# Fitting a minibinder to the helices of a phasin domain

The target is a phasin domain-containing protein from Nitrobacteraceae, possibly just one domain of it.

Target sequence: MDRGTINMTDLSSIQQHLTAITTAQTDFAKSSFEASKAYFEKLATVKSSDKFTELTTEFAKSSQETFFAEATKIGELYRTFAQEAFKPITSSFLPK

The starting design is a helical minibinder of 86 residues.

Starting sequence: SPMLEEMLRVLDLAKSVIRRFRGPDAKRIARRILRILDDAERVVERADREAPPGDEEIDPEDLPELQGAFRRVVRLLARIARANNQ

The two are predicted to dock like this:
């Protein structure tokens, strides 16, 4: 049961990996949008310079941490995609 | 598309909030943020025009550009926060 022997012409497997990448990107975009919406809604009602700075610092720090984590996740998905897309077709070049 | 129209509304809210920044350094950074938000708005407006009827999701082809804009805005907000702590 070696997934590495999947036929290179099997577009379904390639499409599944691409779908995983786009799903992860879409989910991240949706959560980023919701976090941004919440931040700007809070910021719109703030009158104090200190509270303004506090909210902005918290949002920027949290968002940077989230971007790093998501970039790592997306990078791993791309690495997995490249491994599947460029695997040698060993069954095509080896005696049965 | 209701999802894309909501995004445009949030972009407008963000611009109105960013315009309230005060101080010469913060206003300079705010102008850079506003240009990025304007560019993001154009991407969303194009996606809304081109979306198939009933499609409420962002075209995956547009996601990297919107995510890049968001990351740039966050980095600029971090600069404002650092300046205020000094």
């Amino acid at each position: 049961m070696d997934r590495g022997t999947i036929n290179m012409t099997d577009l379904s497997s390639i499409q599944q990996h691409l779908t995983a990448i786009t799903t992860a990107q879409t989910d991240f975009a949706k959560s980023s949008f919701e976090a941004s919406k919440a931040y700007f809604e809070k910021l719109a009602t703030v009158k104090s310079s200190d509270k303004f700075t506090e909210l902005t610092t918290e949002f920027a720090k949290s968002s940077q941490e989230t971007f790093f984590a998501e970039a790592t996740k997306i990078g791993e998905l791309y690495r997995t995609f490249a491994q599947e897309a460029f695997k040698p077709i060993t069954s095509s070049f080896l005696p049965k | 598309s209701p999802m894309l129209e909501e995004m445009l509304r949030v972009l407008d809210l963000a611009k109105s909030v960013i315009r309230r920044f005060r101080g010469p350094d913060a206003k300079r950074i705010a102008r850079r943020i506003l240009r990025i938000l304007d560019d993001a708005e154009r991407v969303v407006e194009r996606a809304d025009r081109e979306a198939p009827p009933g499609d409420e999701e962002i075209d995956p082809e547009d996601l990297p550009e919107l995510q890049g804009a968001f990351r740039r805005v966050v980095r600029l907000l971090a600069r404002i926060a650092r300046a205020n702590n000094q």

The binder meets a helical surface rich in phenylalanine. Its helix 1 runs along the target's Phe33, Lys37 and Phe40, while its helix 3 stretches from the target's Gln25 and Phe28 past Phe67 and Phe59 to Thr53. All structures and binding effects here are computed, and none is measured in a laboratory.

Each mutant is built from, and compared with, the parent sequence: the best design up to that point.

## The loop and the two contact helices

What does D59T do in the loop before helix 3? The binder's Asp59 has no lasting contact with the target.

Prediction: The calculation has no real preference. Thr59 also stays clear of the target, so the lost charge probably matters little. The parent sequence is kept.

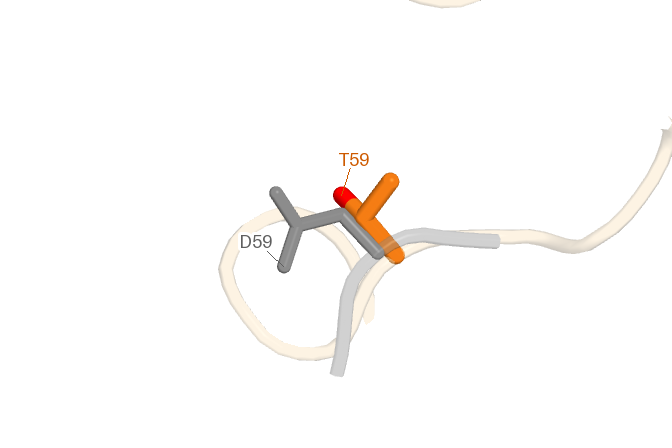
D59T, with no target residue near enough to draw; close-ups show old side chains in gray, new ones in orange and target residues in blue. These views use one predicted model apiece and draw its polar contacts as dashes; the discussion ignores those that don't recur across predictions.

How does L13Y fare in helix 1? The binder's Leu13 rests against the target's Phe40 and Glu41.

Prediction: This mutant is expected to be a weaker binder and is dropped. Tyr13 keeps both partners, and the binder's Leu11 reaches target Phe33, but binder Glu6 loses its packing on Phe33 and binder Val17 leaves target Ala44. The larger ring may nudge the helix out of position.

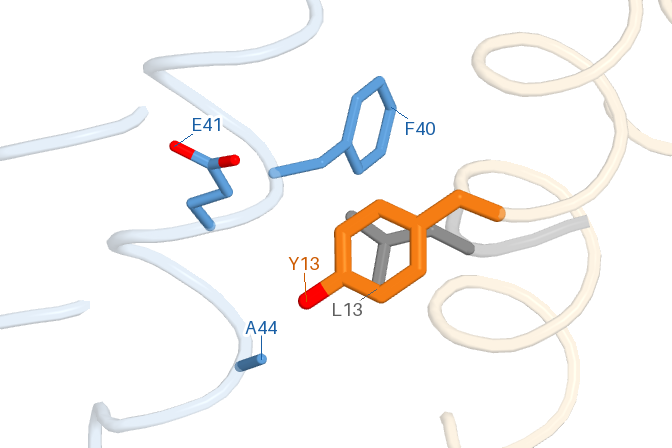
L13Y beside the target's Phe40, Glu41 and Ala44.

What about L77F/N84D in helix 3? The binder's Leu77 lies against target Thr56 and Phe59, and its Asn84 touches and hydrogen-bonds to target Thr53.

Prediction: The calculation strongly disfavors the pair, and no reliable binding arrangement emerges. Crowding by the ring or a charge at a packed position could be responsible, but the two cannot be separated.

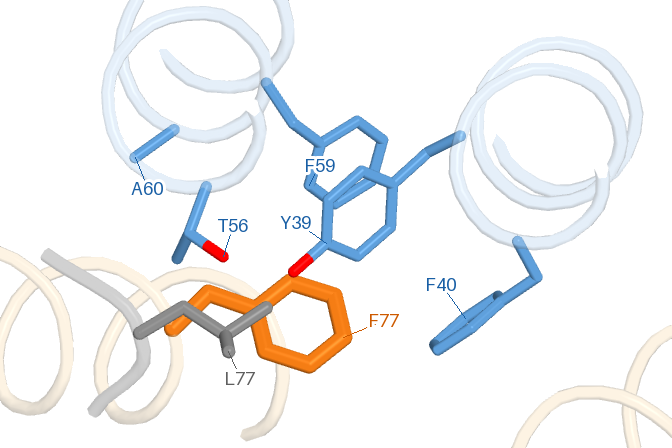
L77F with the target's Tyr39, Phe40, Thr56, Phe59 and Ala60.

Does V17I/E57M make a difference? The binder's Val17 sits among target Phe40, Leu43 and Ala44, while its loop residue Glu57 only grazes target Lys30.

Prediction: Expected binding is about the same, so neither change is kept. Ile17 has the same neighbors as valine, suggesting room for an extra carbon, and Met57 merely brushes target Thr26.

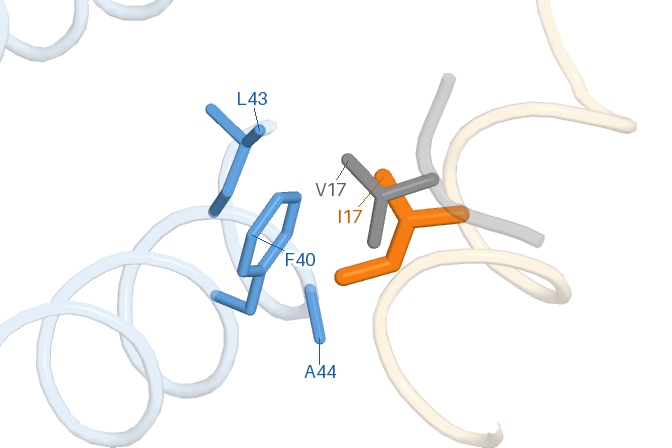
V17I among the target's Phe40, Leu43 and Ala44.

What happens with E6V/V74I? The binder's Glu6 leans on target Phe33 and forms a salt bridge with Lys37. Its Val74 contacts target Ala60, Ser63 and Gln64.

Prediction: The mutant comes out level with the parent sequence, which stays. Val6 only skims target Glu34, and Ile74 settles against target Phe59 and Ala60. Elsewhere, binder Arg20 hydrogen-bonds to the backbone of target Val46, and binder Phe70 gains target Phe33 as binder Val10 loses it. These shifts may cancel out.

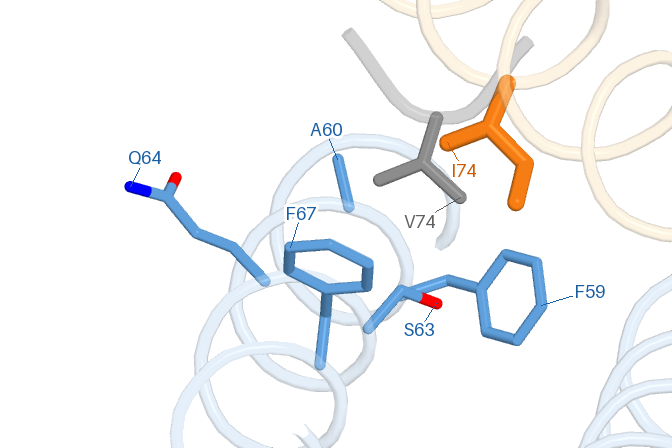
V74I near the target's Phe59, Ala60, Ser63, Gln64 and Phe67.

How is A14F/N84S received? The binder's Ala14 faces target Phe40, and its Asn84 hydrogen-bonds to target Thr53.

Prediction: A much weaker binder is expected, with no dependable model of the complex. A ring may not fit where alanine already meets Phe40, although the shorter side chain at 84 could contribute too.

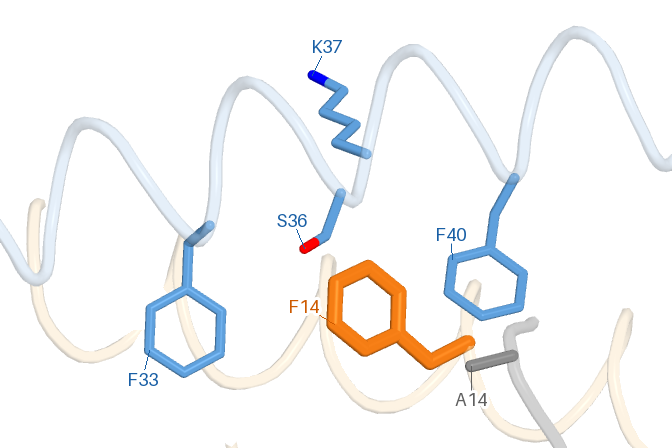
A14F with the target's Phe33, Ser36, Lys37 and Phe40.

What does E6V do alone? It removes the binder glutamate that touches target Phe33 and pairs with Lys37.

Prediction: The calculation is indifferent, and the parent sequence remains. Val6 holds no consistent contact, so the salt bridge appears dispensable, as exposed ion pairs competing with water often are.

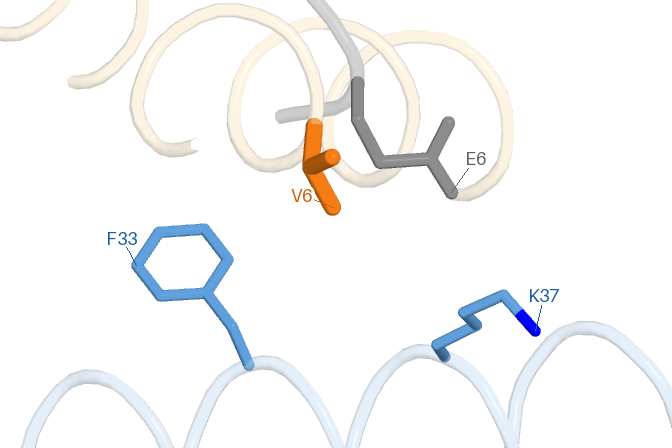
E6V beside the target's Phe33 and Lys37.

## Helix 3 and the surface around Phe52

What comes of V74I/N84L? The binder's Val74 meets target Ala60, Ser63 and Gln64, and its Asn84 is the polar partner of target Thr53.

Prediction: This mutant is favored by the calculation and becomes the parent sequence. Ile74 again rests on target Phe59 and Ala60, while Leu84 trades the hydrogen bond for contact with target Phe52. Covering that ring with a nonpolar side chain is a plausible gain. V74I made no difference alongside E6V, which points toward Leu84, though N84L is never tested alone.

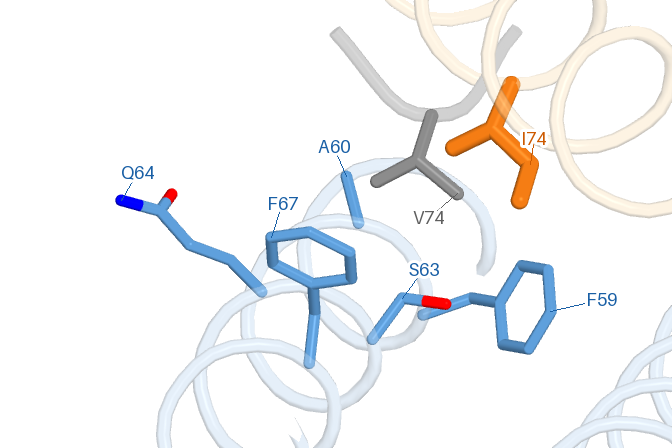
V74I against the target's Phe59 and Ala60, with Ser63, Gln64 and Phe67 also drawn.

Where does A81G lead? In the new parent sequence, the binder's Ala81 nestles against target Phe52, Thr53 and Thr56.

Prediction: The single change is strongly disfavored by the calculation. Gly81 hardly reaches Phe52 and Thr53, and a new hydrogen bond from binder Asn85 to Thr53 does not compensate. Alanine's methyl group probably fills a snug space, and glycine also tends to destabilize helices.

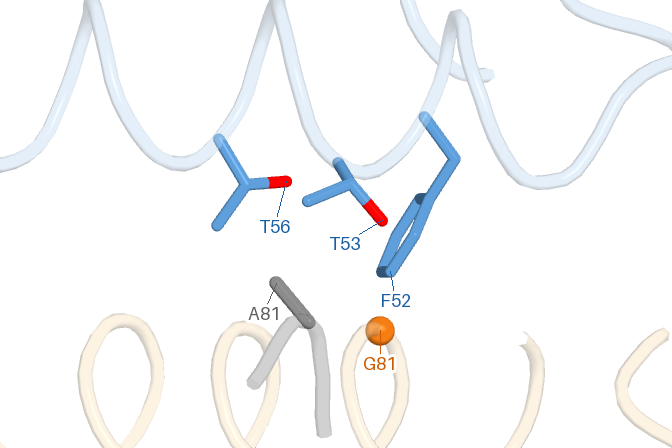
A81G facing the target's Phe52, Thr53 and Thr56.

What is the effect of E6M/M7I/R71K/A81R? The binder's Glu6 contacts target Phe33 and Lys37, and its Met7 also touches Phe33. Its Arg71 lies on target Phe67, and its Ala81 on target Phe52, Thr53 and Thr56.

Prediction: Binding is expected to be far weaker, and the complex cannot be modelled with confidence. A long, charged arginine in alanine's small space is a reasonable suspect, but any of the four changes may contribute.

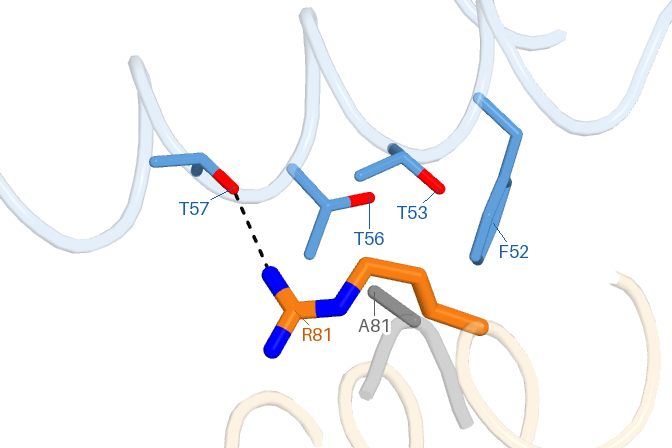
A81R with the target's Phe52, Thr53, Thr56 and Thr57.

## Around Phe28, Ser32 and Phe33

How does L4Y/F21V/Q67E/A78E compare? The binder's Leu4 has no regular partner, and its Phe21 touches target Phe52. Its Gln67 rests on target Phe28 and Ala29, and its Ala78 grazes target Thr56.

Prediction: A stronger binder is expected, and all four changes carry forward. Tyr4 and Val21 make no sustained contact, Glu67 brushes target Phe28 and Phe67, and Glu78 meets target Ala60. The binder's Val17 and Ile18 gain target Phe40, and its Ile58 gains Ala29, while its Leu63, Phe70 and Leu77 lose target Ala29, Ser36 and Phe40, respectively. The binder seems to reseat itself, but the contacts offer no clear explanation for the gain.

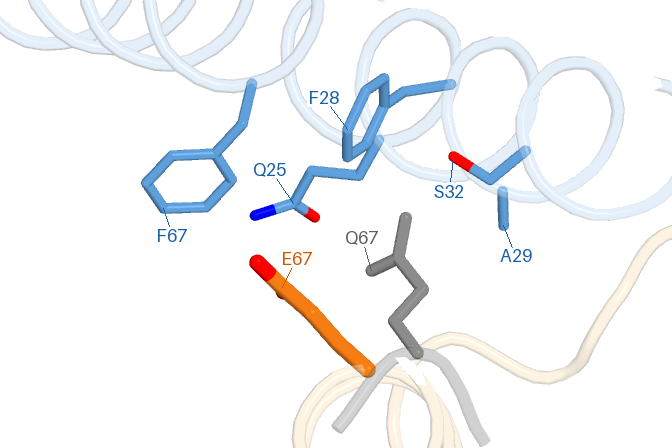
Q67E near the target's Gln25, Phe28, Ala29, Ser32 and Phe67.

What follows from E6F/E57T? The binder's Glu6 touches target Phe33 and pairs with Lys37, and its Glu57 now forms a salt bridge with target Lys30.

Prediction: The calculation favors the pair, giving a new parent sequence. Phe6 spreads over target Phe33, Glu34 and Lys37, and Thr57 takes over target Thr22 from binder Pro60. The binder's Val10, Leu11 and Leu13 gain target Ser36, Phe33 and Lys37, respectively, though its Leu13 leaves target Glu41 and its Leu84 leaves target Ser49. A ring at 6 may cover surface that valine could not reach, but the credit belongs to both changes together.

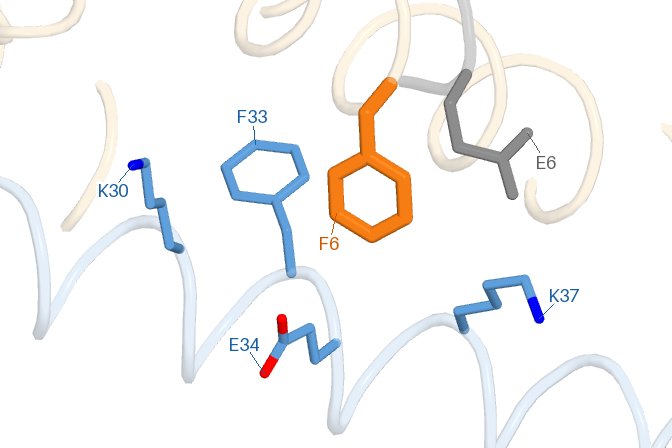
E6F alongside the target's Lys30, Phe33, Glu34 and Lys37.

What does F70K do in helix 3? The binder's Phe70 sits against target Ser32, Phe59 and Ser63.

Prediction: This mutant is expected to be a stronger binder and replaces the parent sequence. Lys70 keeps contact with Phe59 and hydrogen-bonds to both the side chain and the backbone of Ser32. Lysine likely suits this mixed site because its carbon chain can lie along the ring while its amino group reaches the oxygens. The binder's Ile58 also gains target Gln25 and its Leu63 gains target Phe28 and Ala29, while its Glu78 loses target Ala60.

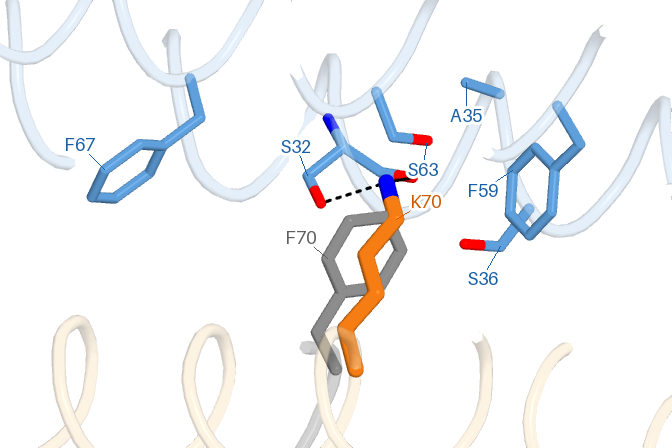
F70K among the target's Ser32, Ala35, Ser36, Phe59, Ser63 and Phe67.

## The outer surface and the helix faces

Do the charge reversals in R9E/D48R matter? Neither the binder's Arg9 nor its Asp48, in helix 2, stays in touch with the target.

Prediction: Expected binding is essentially unchanged, so the parent sequence stands. The new residues also lack lasting contacts, which probably explains why either charge is tolerated.

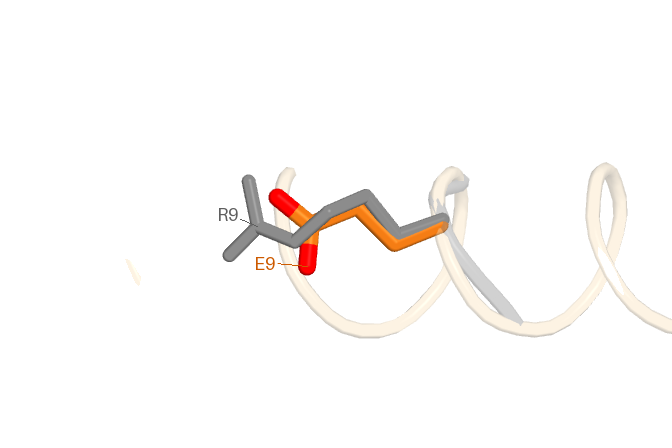
R9E, with no target residue within drawing range.

What about L11P/R20T/L63F/A81F? The binder's Leu11 touches target Phe33, and its Arg20 rests on target Ala44 and hydrogen-bonds to that residue's backbone. Its Leu63 meets target Gln25, Phe28 and Ala29, and its Ala81 meets target Phe52 and Thr53.

Prediction: The set is heavily disfavored by the calculation, leaving no trustworthy placement of the binder. Proline could break helix 1, threonine may fall short of Ala44, and either ring could crowd its site. No single cause can be picked out.

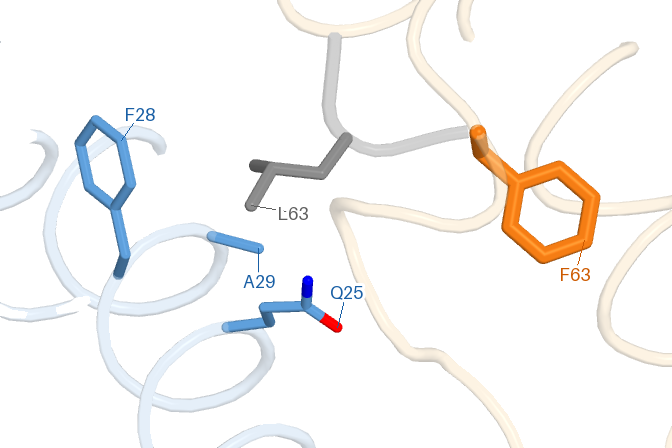
L63F overlaid on the parent's pose, near the target's Gln25, Phe28 and Ala29.

Does D48A alter anything? The binder's Asp48 has no persistent partner on the target.

Prediction: The calculation treats it as neutral, and it is not adopted. Ala48 is equally uninvolved, consistent with a position outside the interface.

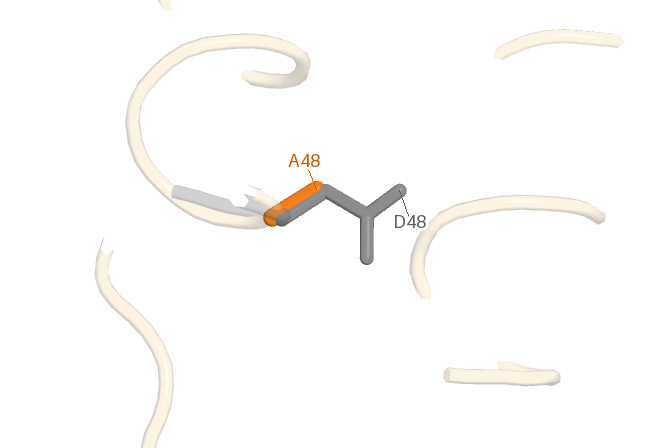
D48A, with no target residue close enough to show.

How does F6I/L13E/A14S/E67T turn out? The binder's Phe6 covers target Phe33, Glu34 and Lys37, its Leu13 touches target Lys37 and Phe40, and its Ala14 also meets Phe40. Its Glu67 now rests on target Phe28 and hydrogen-bonds to Ser32.

Prediction: This is expected to be a far weaker binder, with no convincing bound structure. Polar groups beside Phe40 may be costly, as may shorter side chains at 6 and 67, but their effects are entangled.

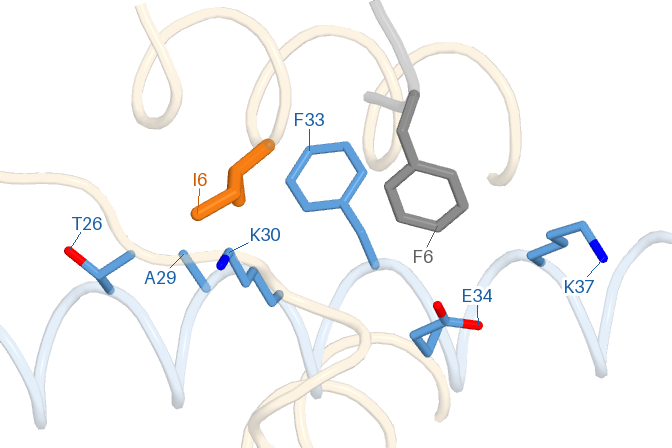
F6I overlaid on the parent's pose, near the target's Lys30, Phe33, Glu34 and Lys37.

## What this target wants

The best design overall is the F70K mutant, which carries L4Y/E6F/F21V/E57T/Q67E/F70K/V74I/A78E/N84L relative to the start. Its interface is modelled with confidence, and the calculation favors it over the starting design by a wide margin.

Final sequence: SPMYEFMLRVLDLAKSVIRRVRGPDAKRIARRILRILDDAERVVERADREAPPGDETIDPEDLPELEGAKRRVIRLLERIARALNQ

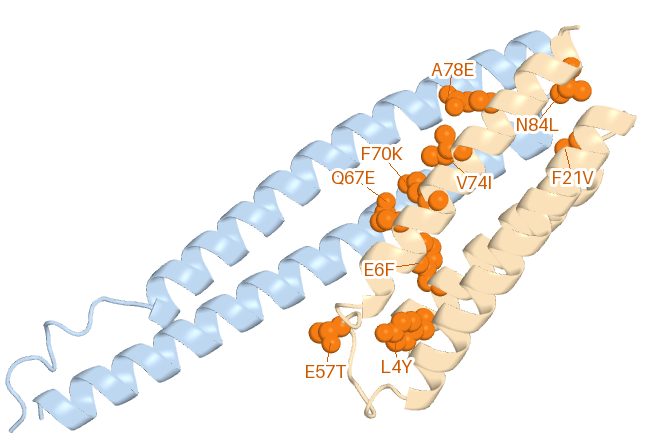
The final complex, with the target in pale blue, the binder in pale orange and side chains that differ from the start as orange spheres.

The predictions favor nonpolar cover for the target's phenylalanines. In the binder's helix 1, Phe6, Met7, Val10 and Leu11 gather around target Phe33, while Leu13, Ala14, Val17 and Ile18 cover target Phe40. In its helix 3, Leu63 meets target Phe28, Ile74 meets Phe59, Leu77 meets Tyr39, and Ile80, Ala81 and Leu84 meet Phe52. The support for Phe6, Ile74 and Leu84 comes from combined changes.

Among polar contacts, the clearest predicted preference is for lysine at binder position 70, hydrogen-bonded to target Ser32. The binder's Glu67 shares that serine, its Arg20 holds the backbone of target Ala44, and its Asn85 reaches target Ser49 and Thr53. Salt bridges to the target's Lys30 and Lys37 appear expendable, and binder positions 9, 48 and 59 tolerate the changes tried.

The predictions argue against glycine at binder position 81 and tyrosine at 13. With less certainty, since these come from combined changes, they also discourage bulky residues at 14, 63, 77 and 81, polar replacements beside target Phe40, and proline within helix 1.